# A nanobody against a putative sigma-54 modulation protein

A binder that settles on beta strands has a mixed surface to satisfy. Nonpolar side chains need covering, neighboring polar groups need partners to replace their water, and exposed backbone accepts hydrogen bonds only at the right geometry. Here that problem is posed to a 118-residue nanobody by the putative sigma-54 modulation protein of Vibrio caribbeanicus, whose sequence may represent just one domain. All structures and binding outcomes below are computed, and none comes from an experiment.

Target sequence: MKINITGKNIEVTSAIRTHIESKFKKLEKWQADIISCQTSFCEEPNKQKKFEAIITVPKGQLFASAVNDDLYIAVNEVEQKLERQLNKLRHKPEARRTDKPELFEETE

Starting nanobody: QVQLQESGGGLVQAGGSLRLSCAASGYTSSIANTGWYRQAPGKEREFVAAIYLDGSLNYADSVKGRFTISRDNAKNTVYLQMNSLKPEDTAVYYCAAVLFFSGGKKYWGQGTQVTVSS

The predicted pose of the binder on its target:
């Protein structure tokens, strides 16, 4: 699964990239449904680390965010949130006409 | 923080072409993706195309092969080249951007009318 990783004013080191890729490996069971996985992280003024992910699926977008002193923990929390959202998508009936993608724009 | 302005809409005959522009201003460095949506009278707004930060693209099935999304980073502008237009493409076309670090908020332009006559 391809994961786009960016940092706002912070270098994306190989260690950070490896951790994100390792944790997001759990999302590979939904890989056929994932069109795009975009992530970014930043440091907030209080030294907290913020990590966010936006996943594009055929019917919309999923969003998750977490803040922690430890970026690695924030990544874990985001992955868990995305896993729960992807699970919910798998339990919805798929629209056979497929002309109504608006069902997923409420993930804001 | 980010403002989107669409342009390039108008009236065109079936089989014709239009190019829409979406100019972004403000805090554009946090944009994760930019996309086009459309809404015909009496219908729900639908996805048309998107371009992501890494340059990957996504198209609705109804426009694949006819529409092309592209980006000029120097101008902070995203384009939608619409070829082989059909009357069913008639709609108000909206540009939208999703930003990191804004709680997943989607920012919308005001829309531009595209009318395709037969």
């Amino acid at each position: 699964m391809k994961i786009n990783i960016t940092g706002k004013n912070i270098e994306v080191t190989s260690a950070i990239r490896t951790h994100i890729e390792s944790k997001f490996k759990k999302l590979e069971k939904w890989q056929a449904d994932i069109i795009s996985c975009q992530t970014s992280f930043c440091e907030e003024p209080n030294k907290q680390k913020k990590f966010e992910a936006i996943i594009t699926v055929p019917k919309g977008q999923l969003f998750a965010s977490a803040v922690n002193d430890d970026l690695y923990i924030a990544v874990n929390e985001v992955e868990q949130k995305l896993e729960r959202q992807l699970n919910k998508l798998r339990h919805k009936p798929e629209a056979r006409r497929t002309d109504k993608p608006e069902l997923f724009e409420e993930t804001e | 923080q980010v403002q989107l302005q669409e342009s390039g809409g108008g009236l065109v005959q079936a089989g014709g072409s239009l190019r829409l522009s979406c100019a972004a201003s403000g805090y554009t460095s946090s944009i994760a993706n930019t996309g086009w949506y459309r809404q015909a009278p009496g219908k729900e707004r639908e996805f048309v195309a998107a371009i992501y930060l890494d340059g990957s693209l996504n198209y609705a099935d109804s426009v694949k092969g006819r529409f092309t999304i592209s980006r000029d980073n120097a101008k902070n502008t995203v384009y939608l080249q619409m070829n082989s237009l059909k009357p069913e493409d008639t709609a108000v076309y909206y540009c939208a951007a999703v930003l990191f670090f804004s709680g997943g908020k989607k920012y919308w332009g005001q829309g531009t009318q595209v009318t395709v006559s037969s």

Residues are numbered sequentially along each chain, without an antibody numbering scheme. Initially, the binder's CDR3 lays F100 and F101 across the target's strands, Y52 in CDR2 rests on target S36, Q38 and T56, and A32 in CDR1 makes a backbone hydrogen bond to target Q38. Every trial edits the best design so far and is compared with it.

## CDR3 and CDR1 near target Q61 and Q38

The first trial makes K106T in CDR3, where the lysine only grazes target Q61 and E105. The predicted effect is positive, and the edit is kept. T106 has no lasting target contact, but binder N33 gains hydrogen bonds to target Q38 and Q61. The benefit is probably indirect, with a shorter side chain letting neighboring loops settle.

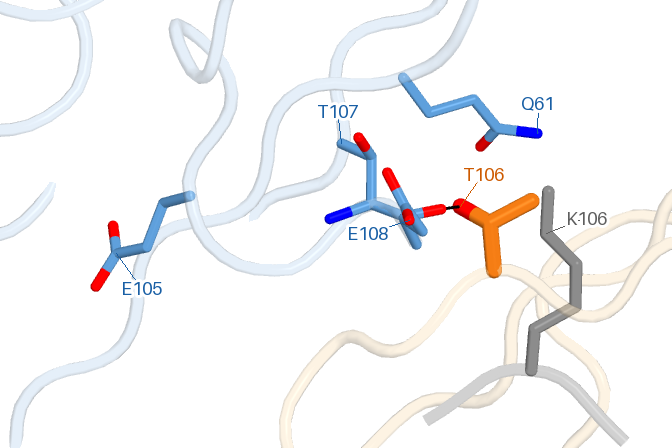
K106T near target Q61 and E105, with the old side chain gray, the new one orange and target residues blue, as in every close-up. The close-ups each come from a single predicted structure, whose polar contacts are dashed; the text goes by what most predictions agree on, which may be fewer bonds.

Next comes A32F, at the alanine whose backbone bonds to target Q38. The design ranks worse. F32 finds no stable contact, and both of binder N33's hydrogen bonds disappear, although binder Y37 and D54 gain bonds to the target's G60 backbone and N4. The ring may be too bulky for CDR1 to stay close to the strand.

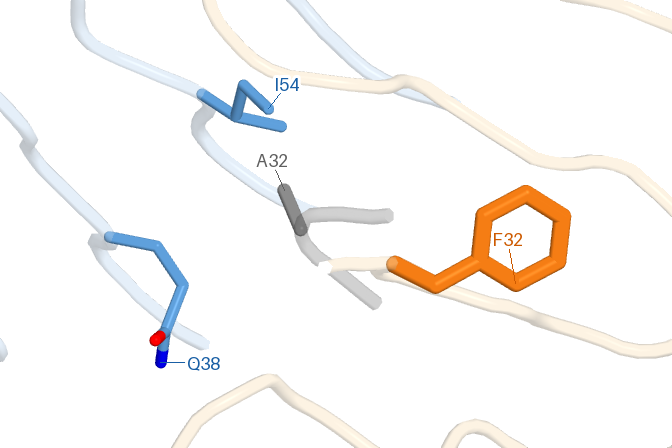
A32F beside target Q38 and I54.

## CDR2 and the CDR3 loop

Y52V and F101N are tried together. Binder Y52 lies against target S36 and Q38, while F101 covers target K8, S40, F41, C42, K50 and E52. The pair is computed to be unfavorable. V52 reaches only Q38, and N101 keeps the backbone bond to target E52 but trades broad packing for a hydrogen bond to K50. Lost coverage is a plausible cause, though the two edits cannot be separated.

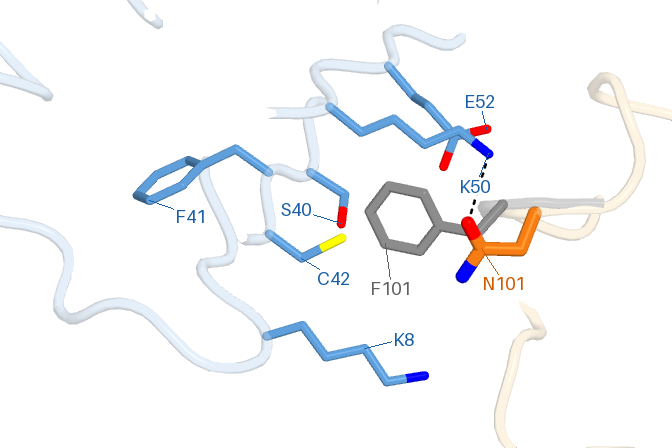
F101N among target S40, F41, C42, K50 and E52.

Y52M replaces the same tyrosine, accompanied by G104T at a glycine that brushes target F63 and E105 through T107. The modelled interaction gets stronger, and both edits go forward. M52 preserves the contacts with target S36 and Q38, while T104 leans on target F63 and bonds to T107. Binder F47 gains packing and a backbone bond with target P58, and binder V98 reaches F63. This trial alone cannot say which edit helps.

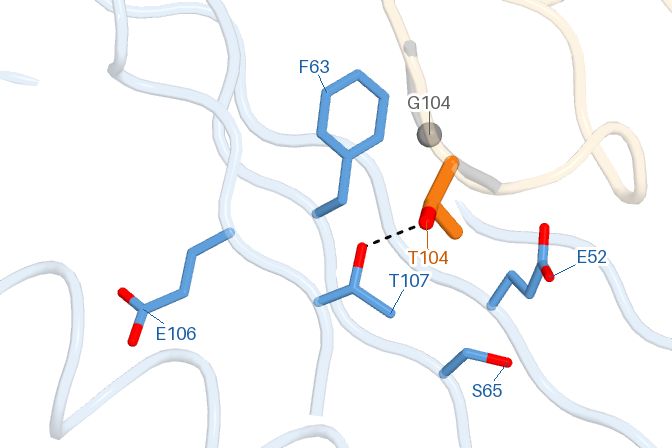
G104T near target F63 and T107.

T104G then removes the threonine that touches target F63 and T107. This is expected to enhance affinity, so glycine is retained, even though it hardly meets F63 and binder V98 loses that contact too. The contacts do not explain the gain; perhaps the loop prefers glycine's backbone freedom. With the reversal, Y52M is isolated as a favorable edit.

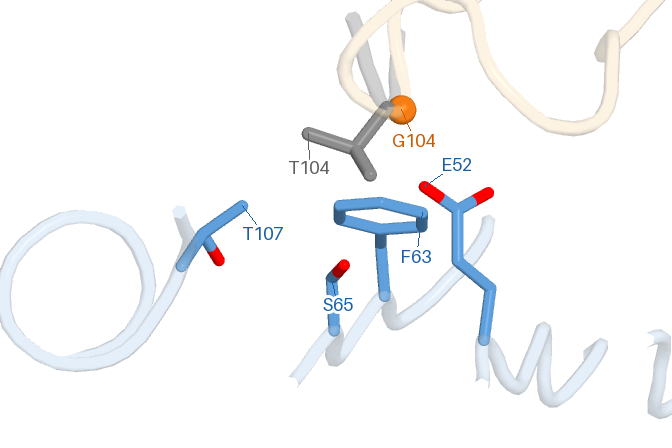
T104G near target F63 and T107.

## CDR1 near target K8

S30D puts a negative charge on a binder position with no persistent target contact. The predicted effect is negative. D30 forms a salt bridge with target K8, but the nanobody shifts. The framework loses its salt bridge from E44 to target K59, along with the packing of Y37 on target G60 and F47 on target I35. The new ion pair seems to cost more across the interface than it returns.

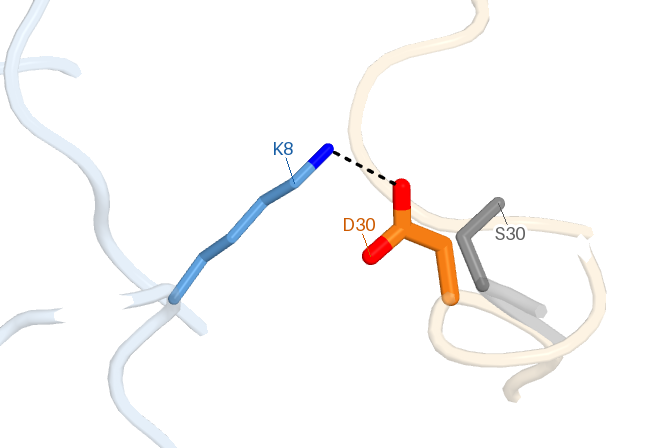
S30D beside target K8.

## CDR3 along the strands

V98S and L99I change adjacent binder residues. The valine sits against target I54 and Q61, and the leucine just skims I54. The combination ranks better and becomes the best design so far. S98 contacts target I54 and F63 and hydrogen-bonds to Q61, while I99 remains peripheral. Binder G104 and T106 gain bonds to target T107 and Q61, and binder R45 meets target L103. A small hydroxyl plausibly suits the amide of Q61, but neither edit is tested alone.

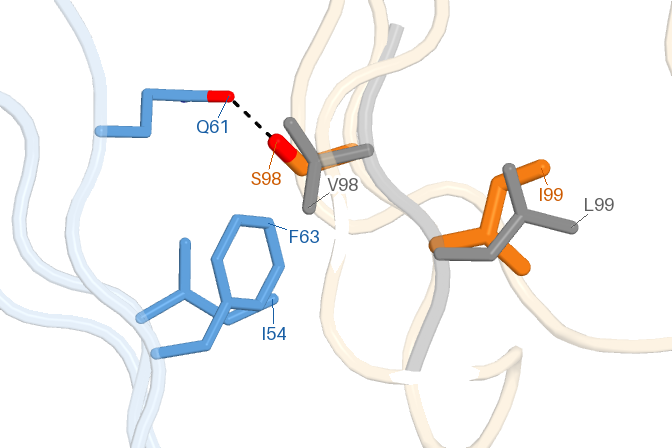
V98S and L99I near target I54, Q61 and F63.

F101N is now paired with G104H. The phenylalanine spans target S40, F41, C42, K50 and E52, and the glycine's backbone bonds to target T107. The modelled interaction gets much weaker. N101 retains only its backbone bond to E52, while H104 gives up T107 for packing on target F63 and S65 and a bond to S65. These additions apparently cannot offset the losses, though either edit could contribute.

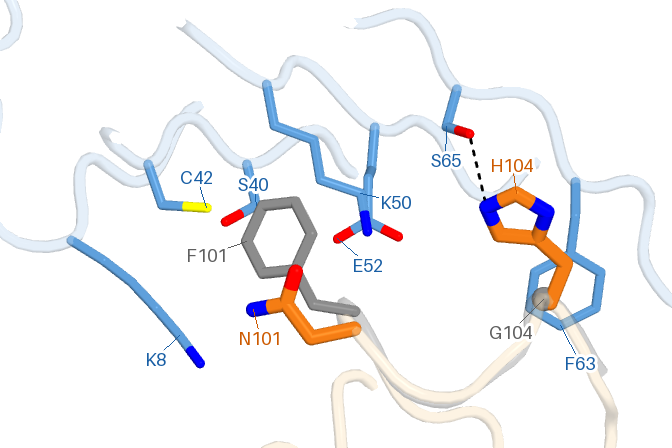
F101N and G104H with target S40, K50, E52, F63 and S65.

F100N replaces the ring lying over target Q38, T39, S40 and I54. It is computed to be strongly unfavorable. N100 hydrogen-bonds to S40 but loses the packing, and binder A32 and N33 both release target Q38. The ring probably covers the strand while also supporting the placement of CDR1.

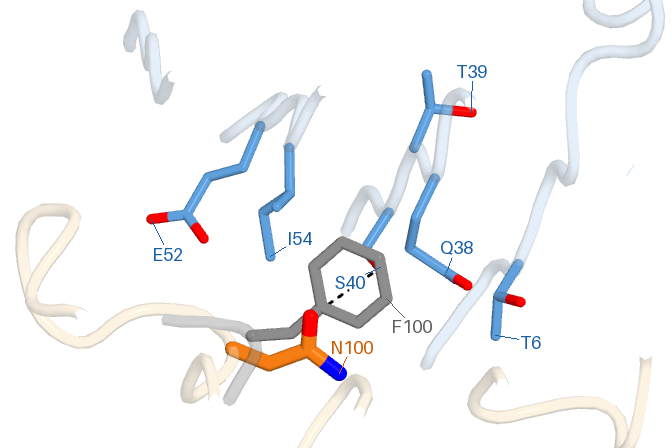
F100N over target Q38, T39, S40 and I54.

K105F alters a binder lysine that makes only glancing contact with target F63 and E105. The design ranks far worse. F105 has no steady partner, binder S98 leaves target F63, and the backbone bonds from binder G104 and T106 to target T107 and E105 vanish. Lysine may help through loop shape or through its charge near the target's acidic tail.

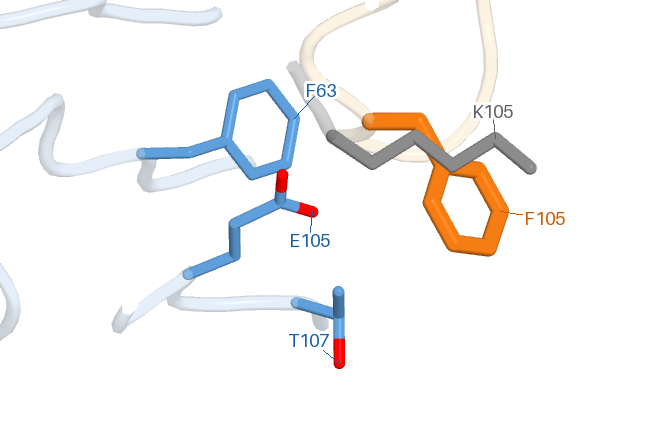
K105F near target F63, E105 and T107.

F101W enlarges the ring on the target patch of S40, F41, C42, K50 and E52. The edit is expected to reduce affinity. Tryptophan keeps all those contacts, including the backbone bond, and adds target F51. The contacts offer no explanation, although the larger ring might fit less comfortably.

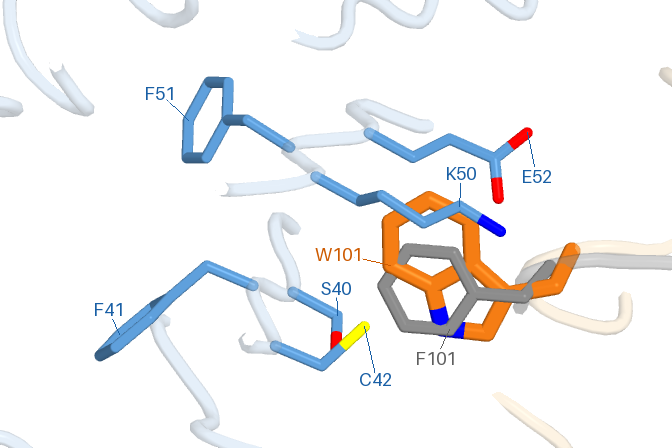
F101W among target S40, F41, C42, K50, F51 and E52.

F101L puts an aliphatic side chain in place of the ring on that same patch. The predicted effect is strongly negative. Leucine scarcely reaches target E52 and loses the backbone bond to it, and binder G104 and T106 lose their backbone bonds to the tail. Hydrophobicity alone appears insufficient; the reach and flat face of phenylalanine probably matter.

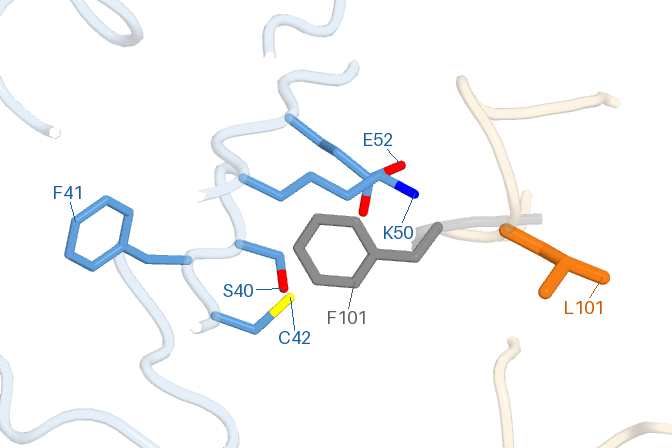
F101L near target S40, F41, C42, K50 and E52.

## CDR1 and the base of CDR3

A32T adds a branched side chain where the binder's backbone bonds to target Q38. The modelled interaction weakens greatly. T32 only brushes target Q38 and I54, and neither it nor binder N33 bonds to Q38. Phenylalanine breaks the same bonds, which suggests little room beyond a methyl group, though size does not explain why threonine costs more.

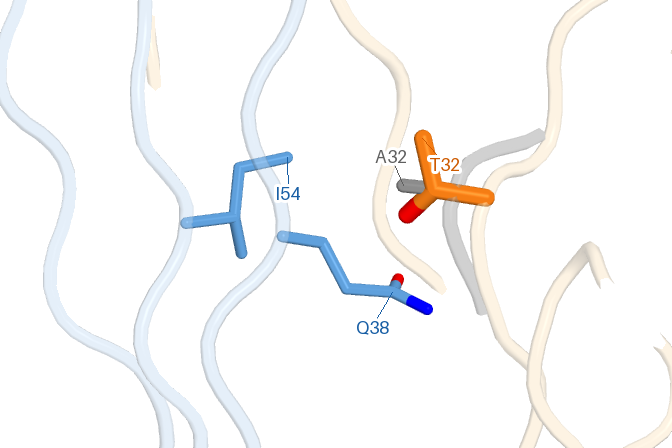
A32T beside target Q38 and I54.

N33H changes the binder asparagine that bridges target Q38 and Q61. This ranks worse. Histidine bonds to and rests on Q61, but it drops Q38, as does the backbone of binder A32. Asparagine's compact amide seems better shaped to serve both glutamines.

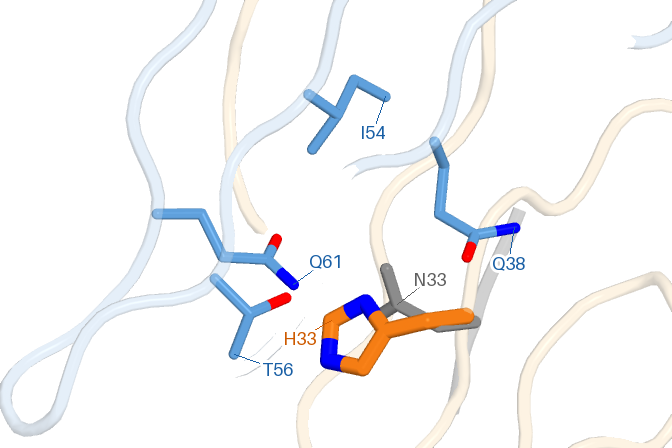
N33H near target Q38 and Q61.

N33G removes that bridging side chain, while T106P replaces a threonine that bonds to target Q61 and, through its backbone, to E105. Together they are expected to reduce affinity sharply. G33 loses steady contact, P106 merely rests on Q61, and the binder shifts, with A32 releasing target Q38. Neither replacement has a side chain able to hydrogen-bond, so both could contribute.

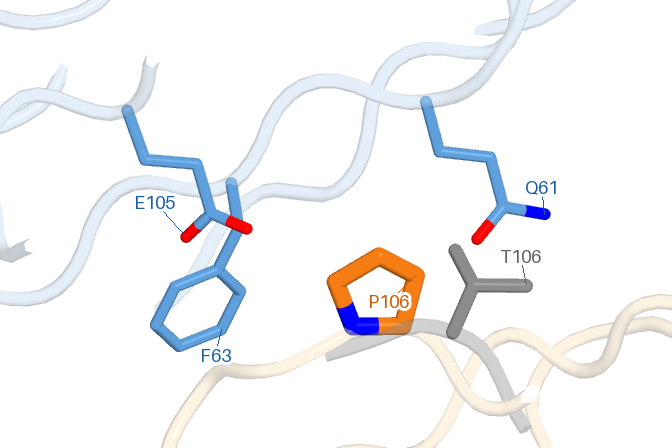
T106P near target Q61, F63 and E105.

A97P is combined with T106K. Binder A97 lightly touches target Q61, and T106 bonds to target Q61 and E105. The pair is computed to be very unfavorable. P97 has no stable contact, and K106 keeps a bond to Q61 but not to E105. Binder Y37 loses its bond to target G60, and M52 and S98 lose some packing. Lysine already ranks below threonine in the first trial, and proline may additionally distort the loop's base.

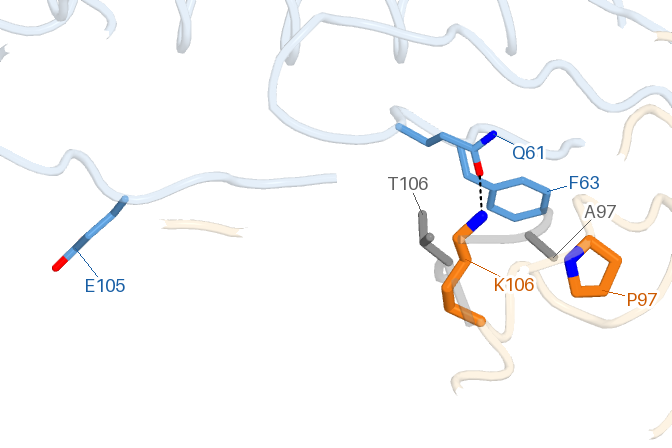
T106K and A97P near target Q61, F63 and E105.

## The CDR3 tip and the CDR2 face

F101P replaces the binder residue that covers target S40, F41, C42, K50 and E52 and bonds to E52 through its backbone. The design ranks much worse. Proline only skims the patch, the backbone bond is gone, and binder G104 releases target T107. Lacking both an aromatic face and a backbone NH, proline probably cannot do either of phenylalanine's jobs.

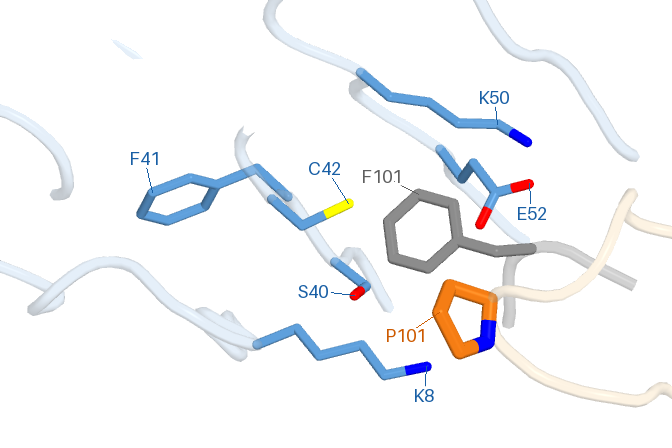
F101P near target K8, S40, K50 and E52.

M52Y and N58Y place two tyrosines where binder M52 contacts target S36 and Q38 and binder N58 contacts target I35. The predicted effect is negative and large. Y52 adds hydrogen bonds to target S36 and T56, and Y58 extends to S36. Elsewhere, binder R45 leaves target L103 and binder T106 loses its bond to target E105. The rings may unsettle the wider fit, consistent with the earlier preference for methionine, but their individual costs are unknown.

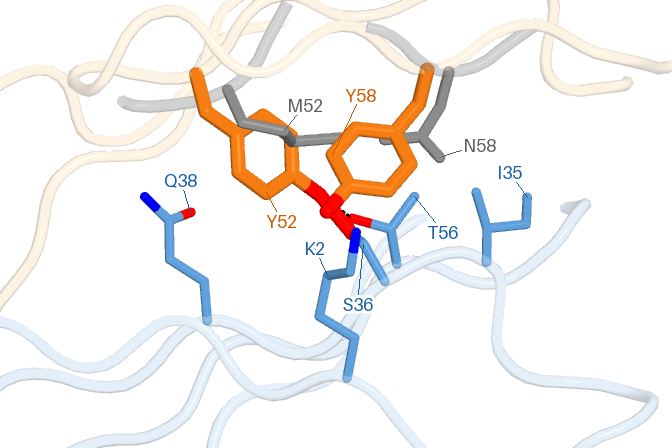
M52Y and N58Y near target I35, S36, Q38 and T56.

## What this target wants from a binder

The best design overall comes from the V98S and L99I trial and carries Y52M, V98S, L99I and K106T. It ranks far better than the start, and its interface is predicted with confidence.

Final nanobody: QVQLQESGGGLVQAGGSLRLSCAASGYTSSIANTGWYRQAPGKEREFVAAIMLDGSLNYADSVKGRFTISRDNAKNTVYLQMNSLKPEDTAVYYCAASIFFSGGKTYWGQGTQVTVSS

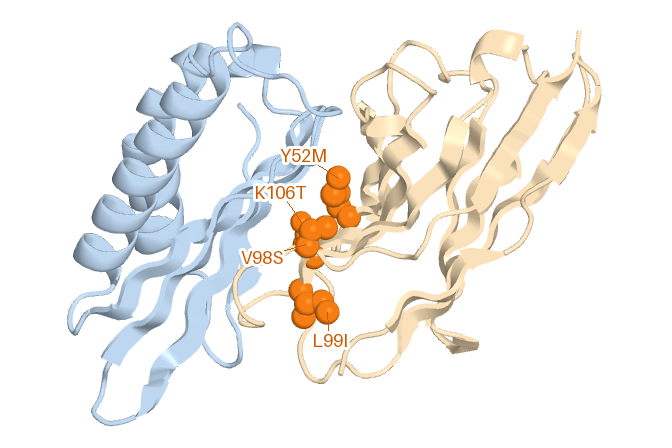
The final complex, with the target pale blue, the binder pale orange and side chains that differ from the start as orange spheres.

The predictions favor phenylalanines at binder positions 100 and 101, covering the target's strands from Q38 to C42 and around K50, E52 and I54. Position 101 also supplies a backbone bond to target E52, and no replacement tried there matches phenylalanine.

Around target Q38 and Q61, they favor compact residues: alanine at binder position 32, a bridging asparagine at 33, threonine at 106, and serine at 98, the last tested only alongside I99. Methionine is preferred to tyrosine at binder position 52, while G104 and K105 suit the stretch facing the target's tail. The framework contributes as well, with Y37, E44 and F47 engaging target P58 through G60, and R45 and W108 meeting target L103.

The predictions argue against bulk at binder position 32, removing either aromatic ring, and the CDR3 prolines tried here. They also caution against judging an edit by its own new contacts, since an added salt bridge or hydrogen bond often comes with losses elsewhere in the interface.